Designing a minibinder against an acyl-CoA thioesterase

The target, an acyl-CoA thioesterase from the Bacteroidota/Chlorobiota group: MDISKFKHIDHIHVRNYEIDWQGIVHNGNYLLYFEIARVNYFKEIEMKIDERSISGSIRIVLVRNEIDYLNSASYDDRLKIYTRISSIKNSSFVCEGLMYNVGTNLPIAKNLAVHVWTDARTKKSIPVPNDFRRLVDKYEGGNAEILWPTIEV

The starting binder, 69 residues long: RKPRVLASGEFYDEDSGEVTYAFVIYIDEDGRAKLRITSPSGYDDDSFKEVISSIQDPLDRIVNSFFAQ

Co-folded model of the target and the binder:
């Protein structure tokens, strides 16, 4: 796995409630670990902007979640999760995640998560706000593939 | 190797009859186990946890057989 484009790193310590009776992480829990990392990513980029610019009338929904299972993790393992936004289109954006075991250096899993900006009332997709595009572009250092709409306003 | 579907399913909203989400557990061309979950209208966190809970047993059985042990 290639980590060269990833700036955001998060750490997770596997605990006893996340494992099966054999001490191996339930395979659904890797998706939850990736979700935690995405939440932290969003908090990091938003801490650099005025949070009041994101209204409660907008809902960001997860429409596709994909995971490649490479190696298992076990009780007490320490995991390192790399997260980036790789692309922004008109109404959607893609988050990529890479997960490693710190102690063994083994790749654990890969994640791809597709989000869509929606109007909470109509439930229809809406354009990704330009402020979000700018935050991502700045944080990713120009490495994200971002569609820039033509704006006269 | 050819991609091979190992399990799949769809879940429906009782009131509308619309598909709320679908999942596929499969092996890709490199022999790696994959899971894909899709939702046309999307999920919140609680709905997503319900999906994971409902497929956890087959997911663990299938995917654990492809780890190196």
């Amino acid at each position: 796995m290639d980590i060269s484009k990833f700036k955001h790193i998060d750490h997770i310590h596997v605990r006893n409630y996340e494992i099966d009776w054999q001490g191996i992480v339930h395979n659904g829990n890797y998706l939850l670990y990736f979700e935690i990392a995405r939440v932290n990513y969003f908090k990091e980029i938003e801490m650099k902007i005025d949070e009041r610019s994101i209204s409660g009338s907008i809902r960001i929904v997860l429409v596709r979640n994909e995971i490649d299972y490479l190696n298992s993790a076990s009780y007490d393992d320490r995991l390192k999760i790399y997260t980036r936004i790789s692309s922004i289109k008109n109404s959607s954006f893609v988050c990529e995640g890479l997960m490693y075991n710190v102690g063994t250096n083994l790749p654990i899993a890969k994640n791809l998560a597709v989000h869509v900006w929606t109007d909470a009332r109509t439930k229809k997709s809406i354009p990704v706000p330009n402020d979000f595009r700018r935050l991502v572009d700045k944080y990713e250092g120009g490495n994200a593939e971002i569609l820039w709409p033509t704006i006269e306003v | 190797r050819k991609p091979r579907v190992l399990a799949s399913g769809e879940f429906y909203d009782e009131d509308s009859g619309e598909v709320t989400y679908a999942f596929v557990i499969y092996i890709d061309e490199d022999g790696r186990a994959k899971l894909r979950i899709t939702s046309p209208s999307g999920y919140d966190d609680d709905s997503f946890k319900e999906v994971i809970s409902s497929i956890q047993d087959p997911l663990d059985r299938i995917v654990n057989s492809f780890f190196a042990q």

The site centers on a target strand running through Leu62 to Tyr69. The binder's third strand pairs with it, through backbone hydrogen bonds from Ala33, Leu35, Ile37 and Ser39. A binder loop follows, passing the target's Glu35, and then a helix that lies against the target's His26, Asn27, Gly28, Leu31 and Tyr69. All structures and outcomes here are a structural model's predictions, unverified by experiment. Each mutant is compared with the parent sequence, meaning the best design so far.

What does R36Q+D60S do? It is predicted to bind far worse. On the binder's strand, Gln36 hydrogen-bonds to the target's Arg64 but lacks arginine's salt bridge to Glu66. On the helix, Asp60 hydrogen-bonded to the target's His26 and Asn27, which the shorter serine hardly reaches. Either loss could be responsible.

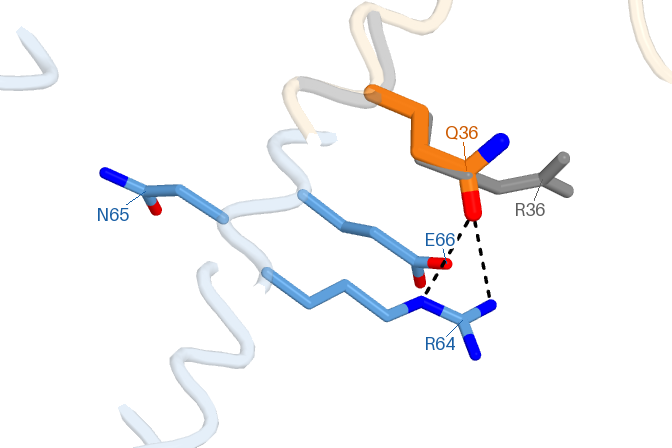
R36Q beside target Arg64, Asn65 and Glu66, with the old side chain gray, the new one orange and target residues blue. In every panel, a dashed line is a polar contact in that particular model; the text goes by what most predictions agree on, which may be fewer bonds.

How does I37Q+T38Y fare? The predicted loss is large. In the parent sequence, Ile37 pairs with the backbone of target Asn65, and Thr38 rests against target Arg64. The model cannot place the mutant reliably, so there are no new contacts to explain the result.

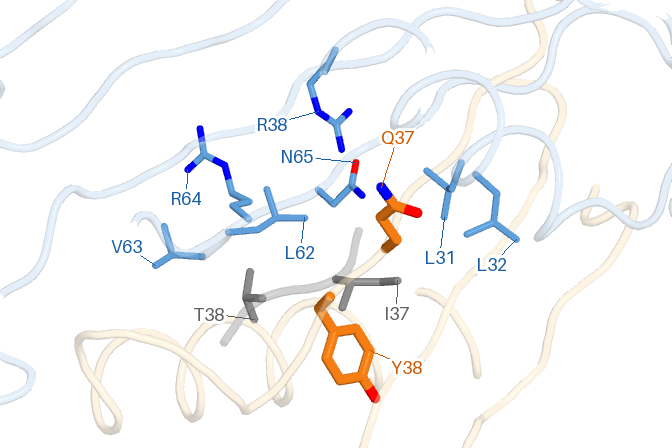
I37Q+T38Y overlaid on the parent's pose, near target Leu31, Arg64 and Asn65.

What about K34E+D45N? It scores far below the parent sequence. Asn45 removes a negative charge near the target's Glu35 but makes no lasting contact. Meanwhile Glu34 turns a salt bridge with the target's Asp68 into a meeting of like charges, plausibly the greater cost.

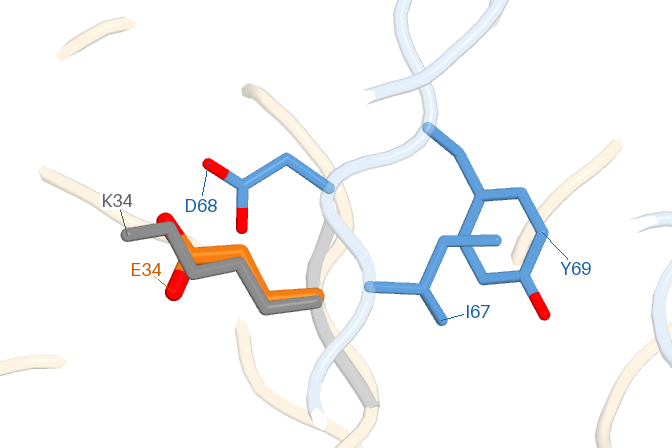
K34E beside target Ile67, Asp68 and Tyr69.

Where does I37V+I52V+D60N land? It is predicted to bind worse. Val37 retains the strand pairing, Val52 still touches the target's Gly28 and Leu31 and adds Leu32, and Asn60 keeps the hydrogen bonds to target His26 and Asn27. With so much preserved, the contacts offer no clear explanation.

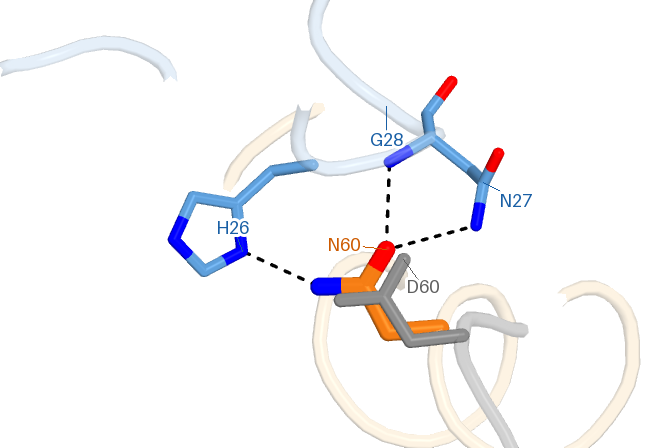
D60N beside target His26, Asn27 and Gly28.

What follows from F48Y+L59A+N64F? The combination is predicted to be very damaging. In the loop, Tyr48 gains hydrogen bonds to the target's Asn65 and Leu31 backbone. In the helix, however, Ala59 gives up leucine's packing against target Asn27 and Tyr69, and Phe64 cannot replace asparagine's hydrogen bond to Asn27. The helix's losses may outweigh the loop's gains.

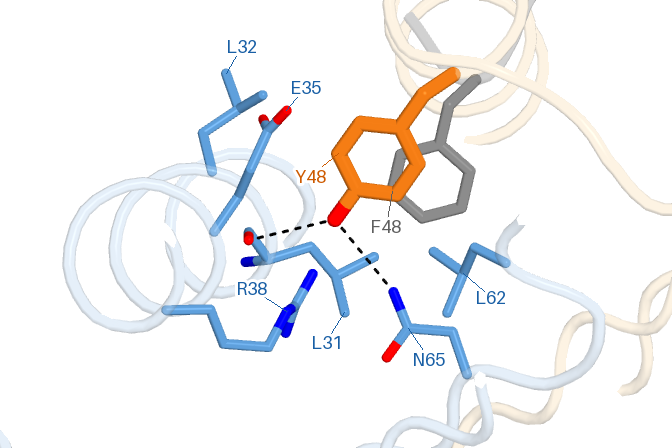
F48Y among target Leu31, Leu32, Glu35, Leu62 and Asn65.

How does R36Y+S39G+P40S compare? It is predicted to bind much worse. Tyr36 lies against target Arg64 and Glu66 without a salt bridge. Gly39 still pairs with target Val63, and Ser40, like the proline, only grazes the target. The binder shifts, and its Tyr43 loses a backbone bond to target Leu62. Glycine and serine may leave the end of the strand too flexible.

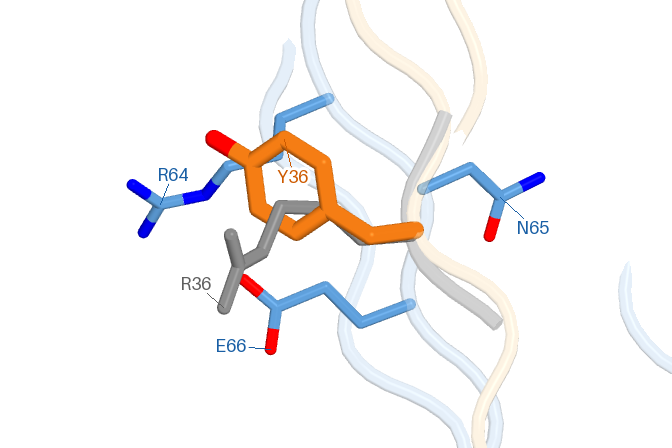
R36Y beside target Arg64, Asn65 and Glu66.

What happens with R32E+D45T+D60E? It is predicted to be deleterious. Thr45 replaces a repulsion with a hydrogen bond to target Glu35. But Glu32, while still touching target Leu70, brings negative charge near Asp68. The longer Glu60 keeps its bonds to target Asn27, loses the one to His26 and approaches Asp20. These acidic pairings may contribute to the loss.

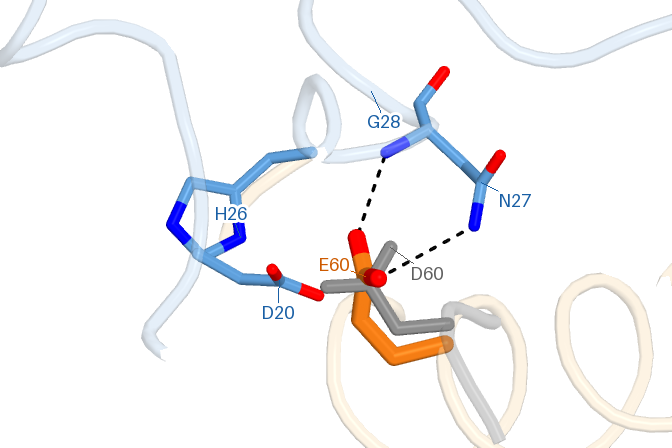
D60E near target Asp20, His26 and Asn27.

What do we get from Y43A+S54A+Q56E? A predicted gain, and this mutant becomes the parent sequence. Ala43 keeps the backbone bond to target Leu62, which needs no aromatic ring. Position 54 has no steady contact before or after, and Glu56 lies against target His26 as glutamine did. The new contacts come elsewhere in the loop: binder Asp44 forms a salt bridge with target Arg59, and binder Asp46 meets target Glu35 and Arg38, though binder Phe48 leaves target Leu31. The loop may settle better, but no single mutation can be credited.

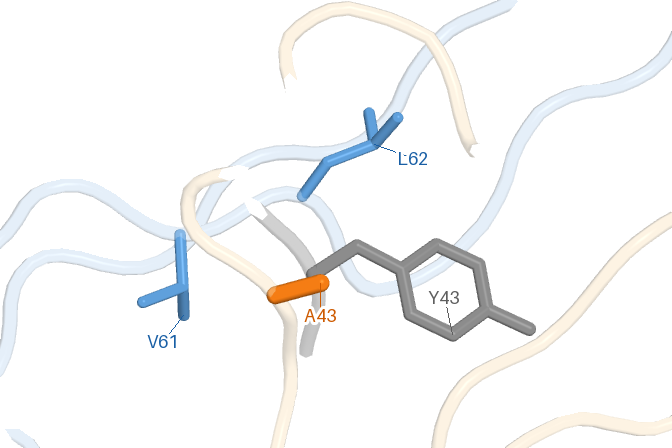
Y43A beside target Val61 and Leu62.

How does D46H+I52W turn out? It scores far lower. Asp46 made a backbone hydrogen bond to target Arg38, and Ile52 fitted against target Gly28, Leu31 and Leu32. Tryptophan may be too bulky there, but that is a guess, since the mutant has no dependable pose.

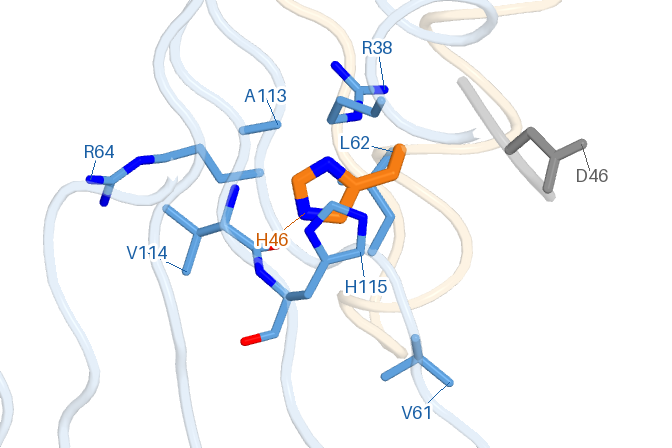
D46H overlaid on the parent's pose, near target Arg38, Arg64 and His115.

And I37L+A43D+E56Q? This mutant is predicted to bind far worse. The binder sits in a different pose, with Leu37 merely brushing target Val39. The backbone bonds from positions 37 and 43 to target Asn65 and Leu62 are gone, as is position 56's contact with His26. Gln56 touched that histidine in the starting design, so the other mutations are likelier suspects.

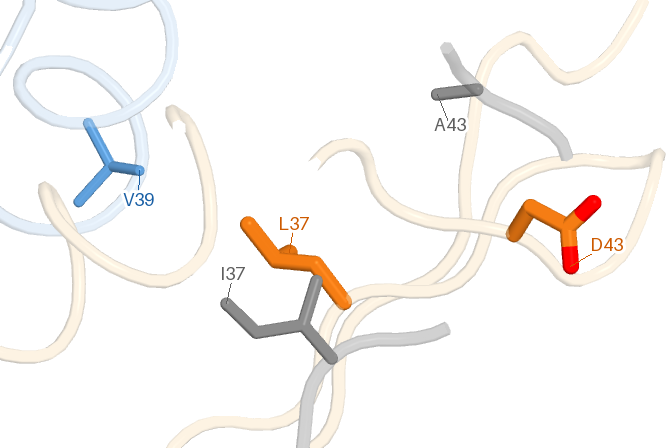
I37L+A43D with the parent overlaid on the mutant's pose, near target Val39.

What is the effect of L35R+S47F? A large predicted loss. Binder Leu35 both paired with and packed against target Ile67, while Ser47 touched target Glu35. Now the binder docks differently, with Arg35 bridging to that glutamate and Phe47 against target Phe42, Lys43 and Ile49. These contacts apparently cannot make up for the original strand pairing.

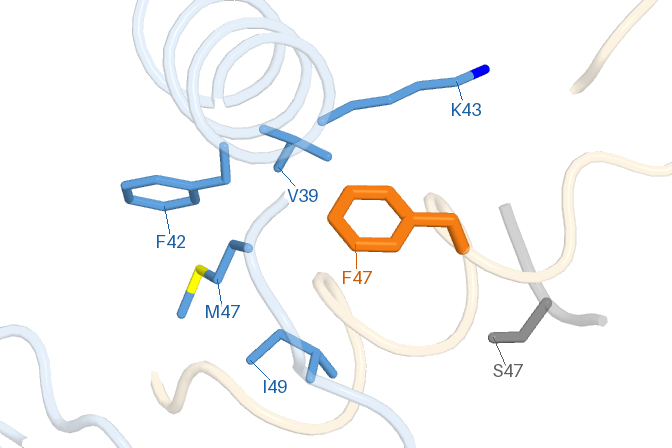
S47F with the parent overlaid on the mutant's pose, near target Phe42, Lys43 and Ile49.

What comes of A43I+D46T? It scores below the parent sequence. Ile43 maintains the backbone bond to target Leu62, but Thr46 drops aspartate's contacts with target Glu35 and Arg38. Binder Phe48 also moves from target Val63 and Arg64 toward Leu31 and Leu32, suggesting a less favorable arrangement of the loop.

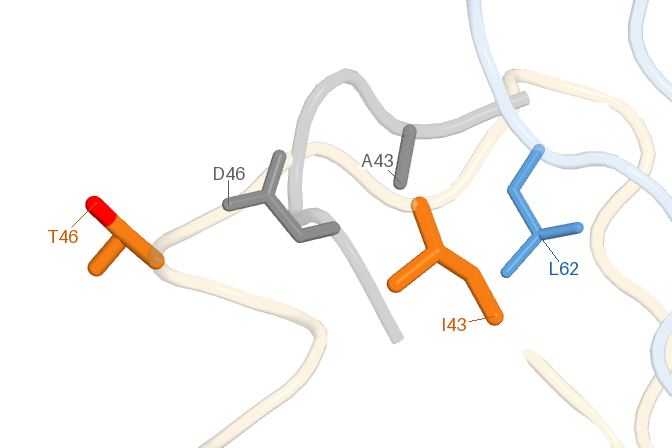
A43I+D46T with the parent overlaid on the mutant's pose, beside target Leu62.

How about K34Q+L59F? The pair is predicted to be strongly deleterious. Glutamine lacks the charge that lysine offered target Asp68, and phenylalanine may crowd leucine's place against target Asn27 and Tyr69. The mutant's placement is too uncertain to confirm either idea.

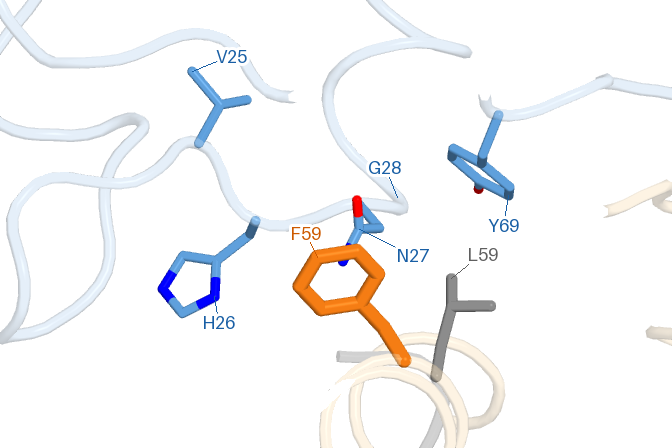
L59F overlaid on the parent's pose, near target Asn27 and Tyr69.

What does R32I+F67L bring? It is predicted to be advantageous and is carried forward as the parent sequence. At the start of the strand, Ile32 keeps arginine's contact with target Leu70 and adds one with Asp68, while binder Asp28 no longer sits close to that like charge. Near the helix's end, Leu67 covers target Tyr69, Leu70 and Asn71, giving up phenylalanine's contact with Ser72. Compact hydrophobic side chains may fit this corner better, though their separate effects are unknown.

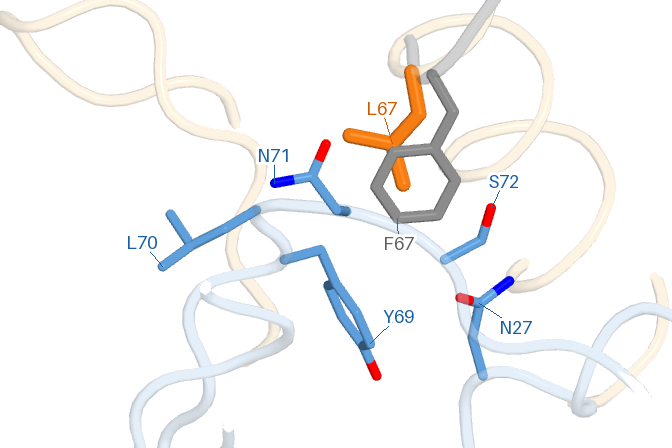
F67L beside target Tyr69, Leu70, Asn71 and Ser72.

Where does A33I+K49D leave us? It is predicted to be roughly neutral, and the parent sequence stays. Ile33 keeps the backbone bond to target Tyr69. In the helix, Asp49 gives up lysine's packing on target Leu32 and puts a like charge in place of its salt bridge to Glu35. Binder Asp45 is no longer close to that glutamate, which may compensate.

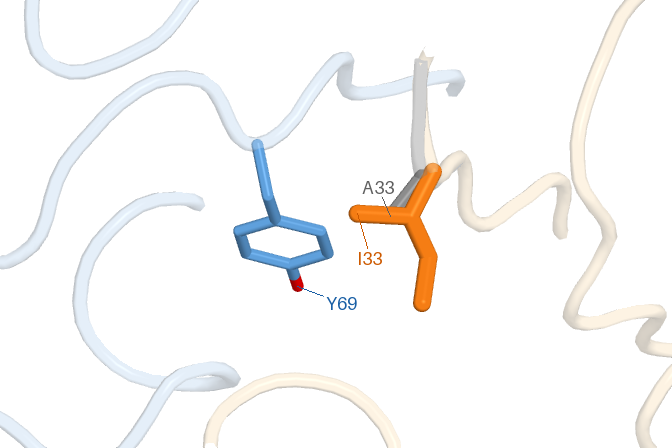
A33I beside target Tyr69.

What does the model make of I37Q+D46Y? It scores far below the parent sequence. There, Ile37 pairs with target Asn65, and Asp46 forms a salt bridge with target Arg38 and a hydrogen bond with His115. Tyrosine cannot supply that charge, and glutamine makes a hydrophobic strand position polar. No trustworthy pose emerges to show which matters more.

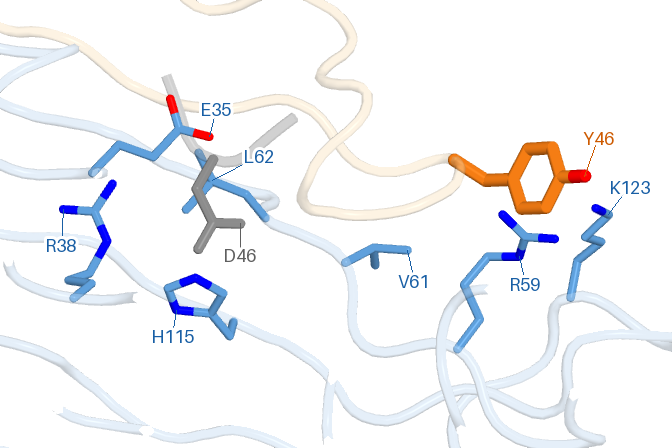
D46Y overlaid on the parent's pose, near target Glu35, Arg38 and His115.

How does G42N+D45G+E56A perform? It is predicted to be damaging. Asn42 and Gly45 only skim the target around Val61, and Ala56 loses the contact with target His26. Binder Ala43 loses its backbone bond to target Leu62, and binder Lys49 its salt bridge to Glu35. Moving a glycine may reshape the loop, offsetting any relief from removing Asp45's charge.

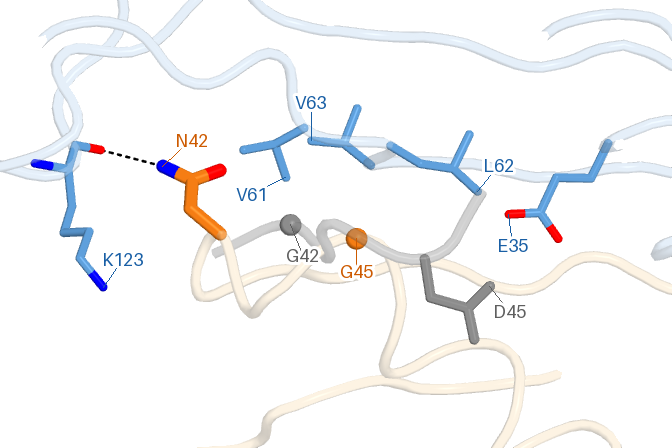
G42N+D45G near target Glu35, Val61 and Leu62.

What happens with S39L+K49V? The predicted loss is large. Leu39 keeps the backbone bond to target Val63 and adds packing, whereas Val49 loses the salt bridge to target Glu35 and scarcely reaches Leu32. Binder Asp46 also loses its hold on target Arg38 and Glu35. Since losing Lys49 was tolerated in A33I+K49D, the disturbed loop may be the better explanation.

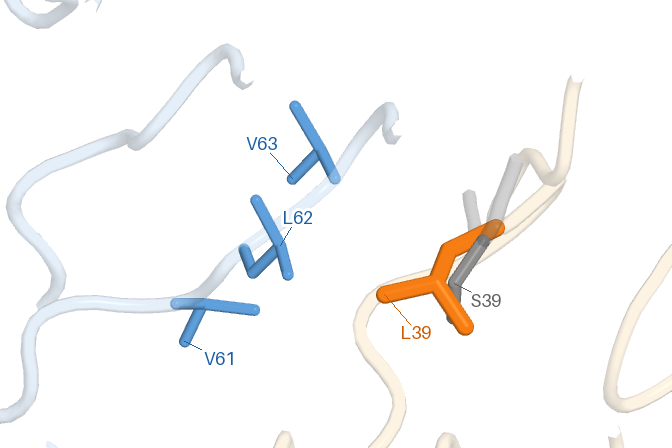
S39L beside target Val61, Leu62 and Val63.

The best design overall carries R32I+Y43A+S54A+Q56E+F67L. It has a confidently modelled interface and is predicted to bind far better than the start.

Its sequence is: RKPRVLASGEFYDEDSGEVTYAFVIYIDEDGIAKLRITSPSGADDDSFKEVISAIEDPLDRIVNSFLAQ

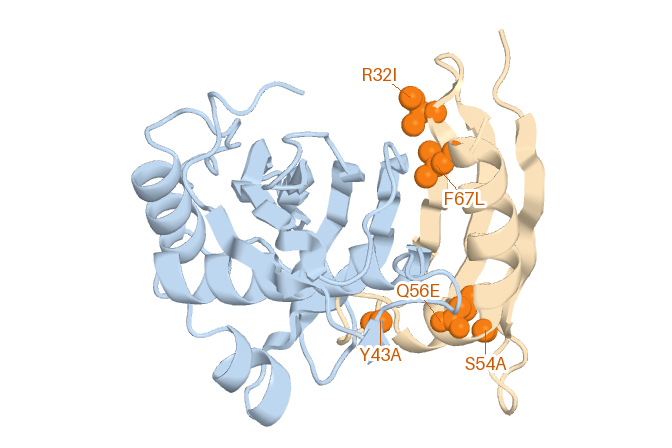
The final complex, with the target pale blue, the binder pale orange and side chains that differ from the start as orange spheres.

So what does this target want? The predictions favor a binder strand paired through positions 33, 35, 37 and 39 with the target's Tyr69, Ile67, Asn65 and Val63, extended by a backbone bond from Ala43 to Leu62. Along it, they favor hydrophobic Ile32, Leu35 and Ile37, a positive Lys34 facing target Asp68, and Arg36 lying across target Arg64 and Glu66. In the loop, they favor acidic Asp44 and Asp46 opposite target Arg59 and Arg38, with Phe48 against the target's strand.

On the helix, the favored side chains are medium-sized and hydrophobic at 52, 59, 63 and 67, covering the target around Leu31, Asn27 and Tyr69, with Asp60 and Asn64 hydrogen-bonding to Asn27. The predictions argue against acids facing target Asp68, polar replacements at binder positions 35 and 37, large rings at 52 and 59, and changes that pull Asp46 from target Arg38. Because the mutations came in groups, each of these preferences remains an inference.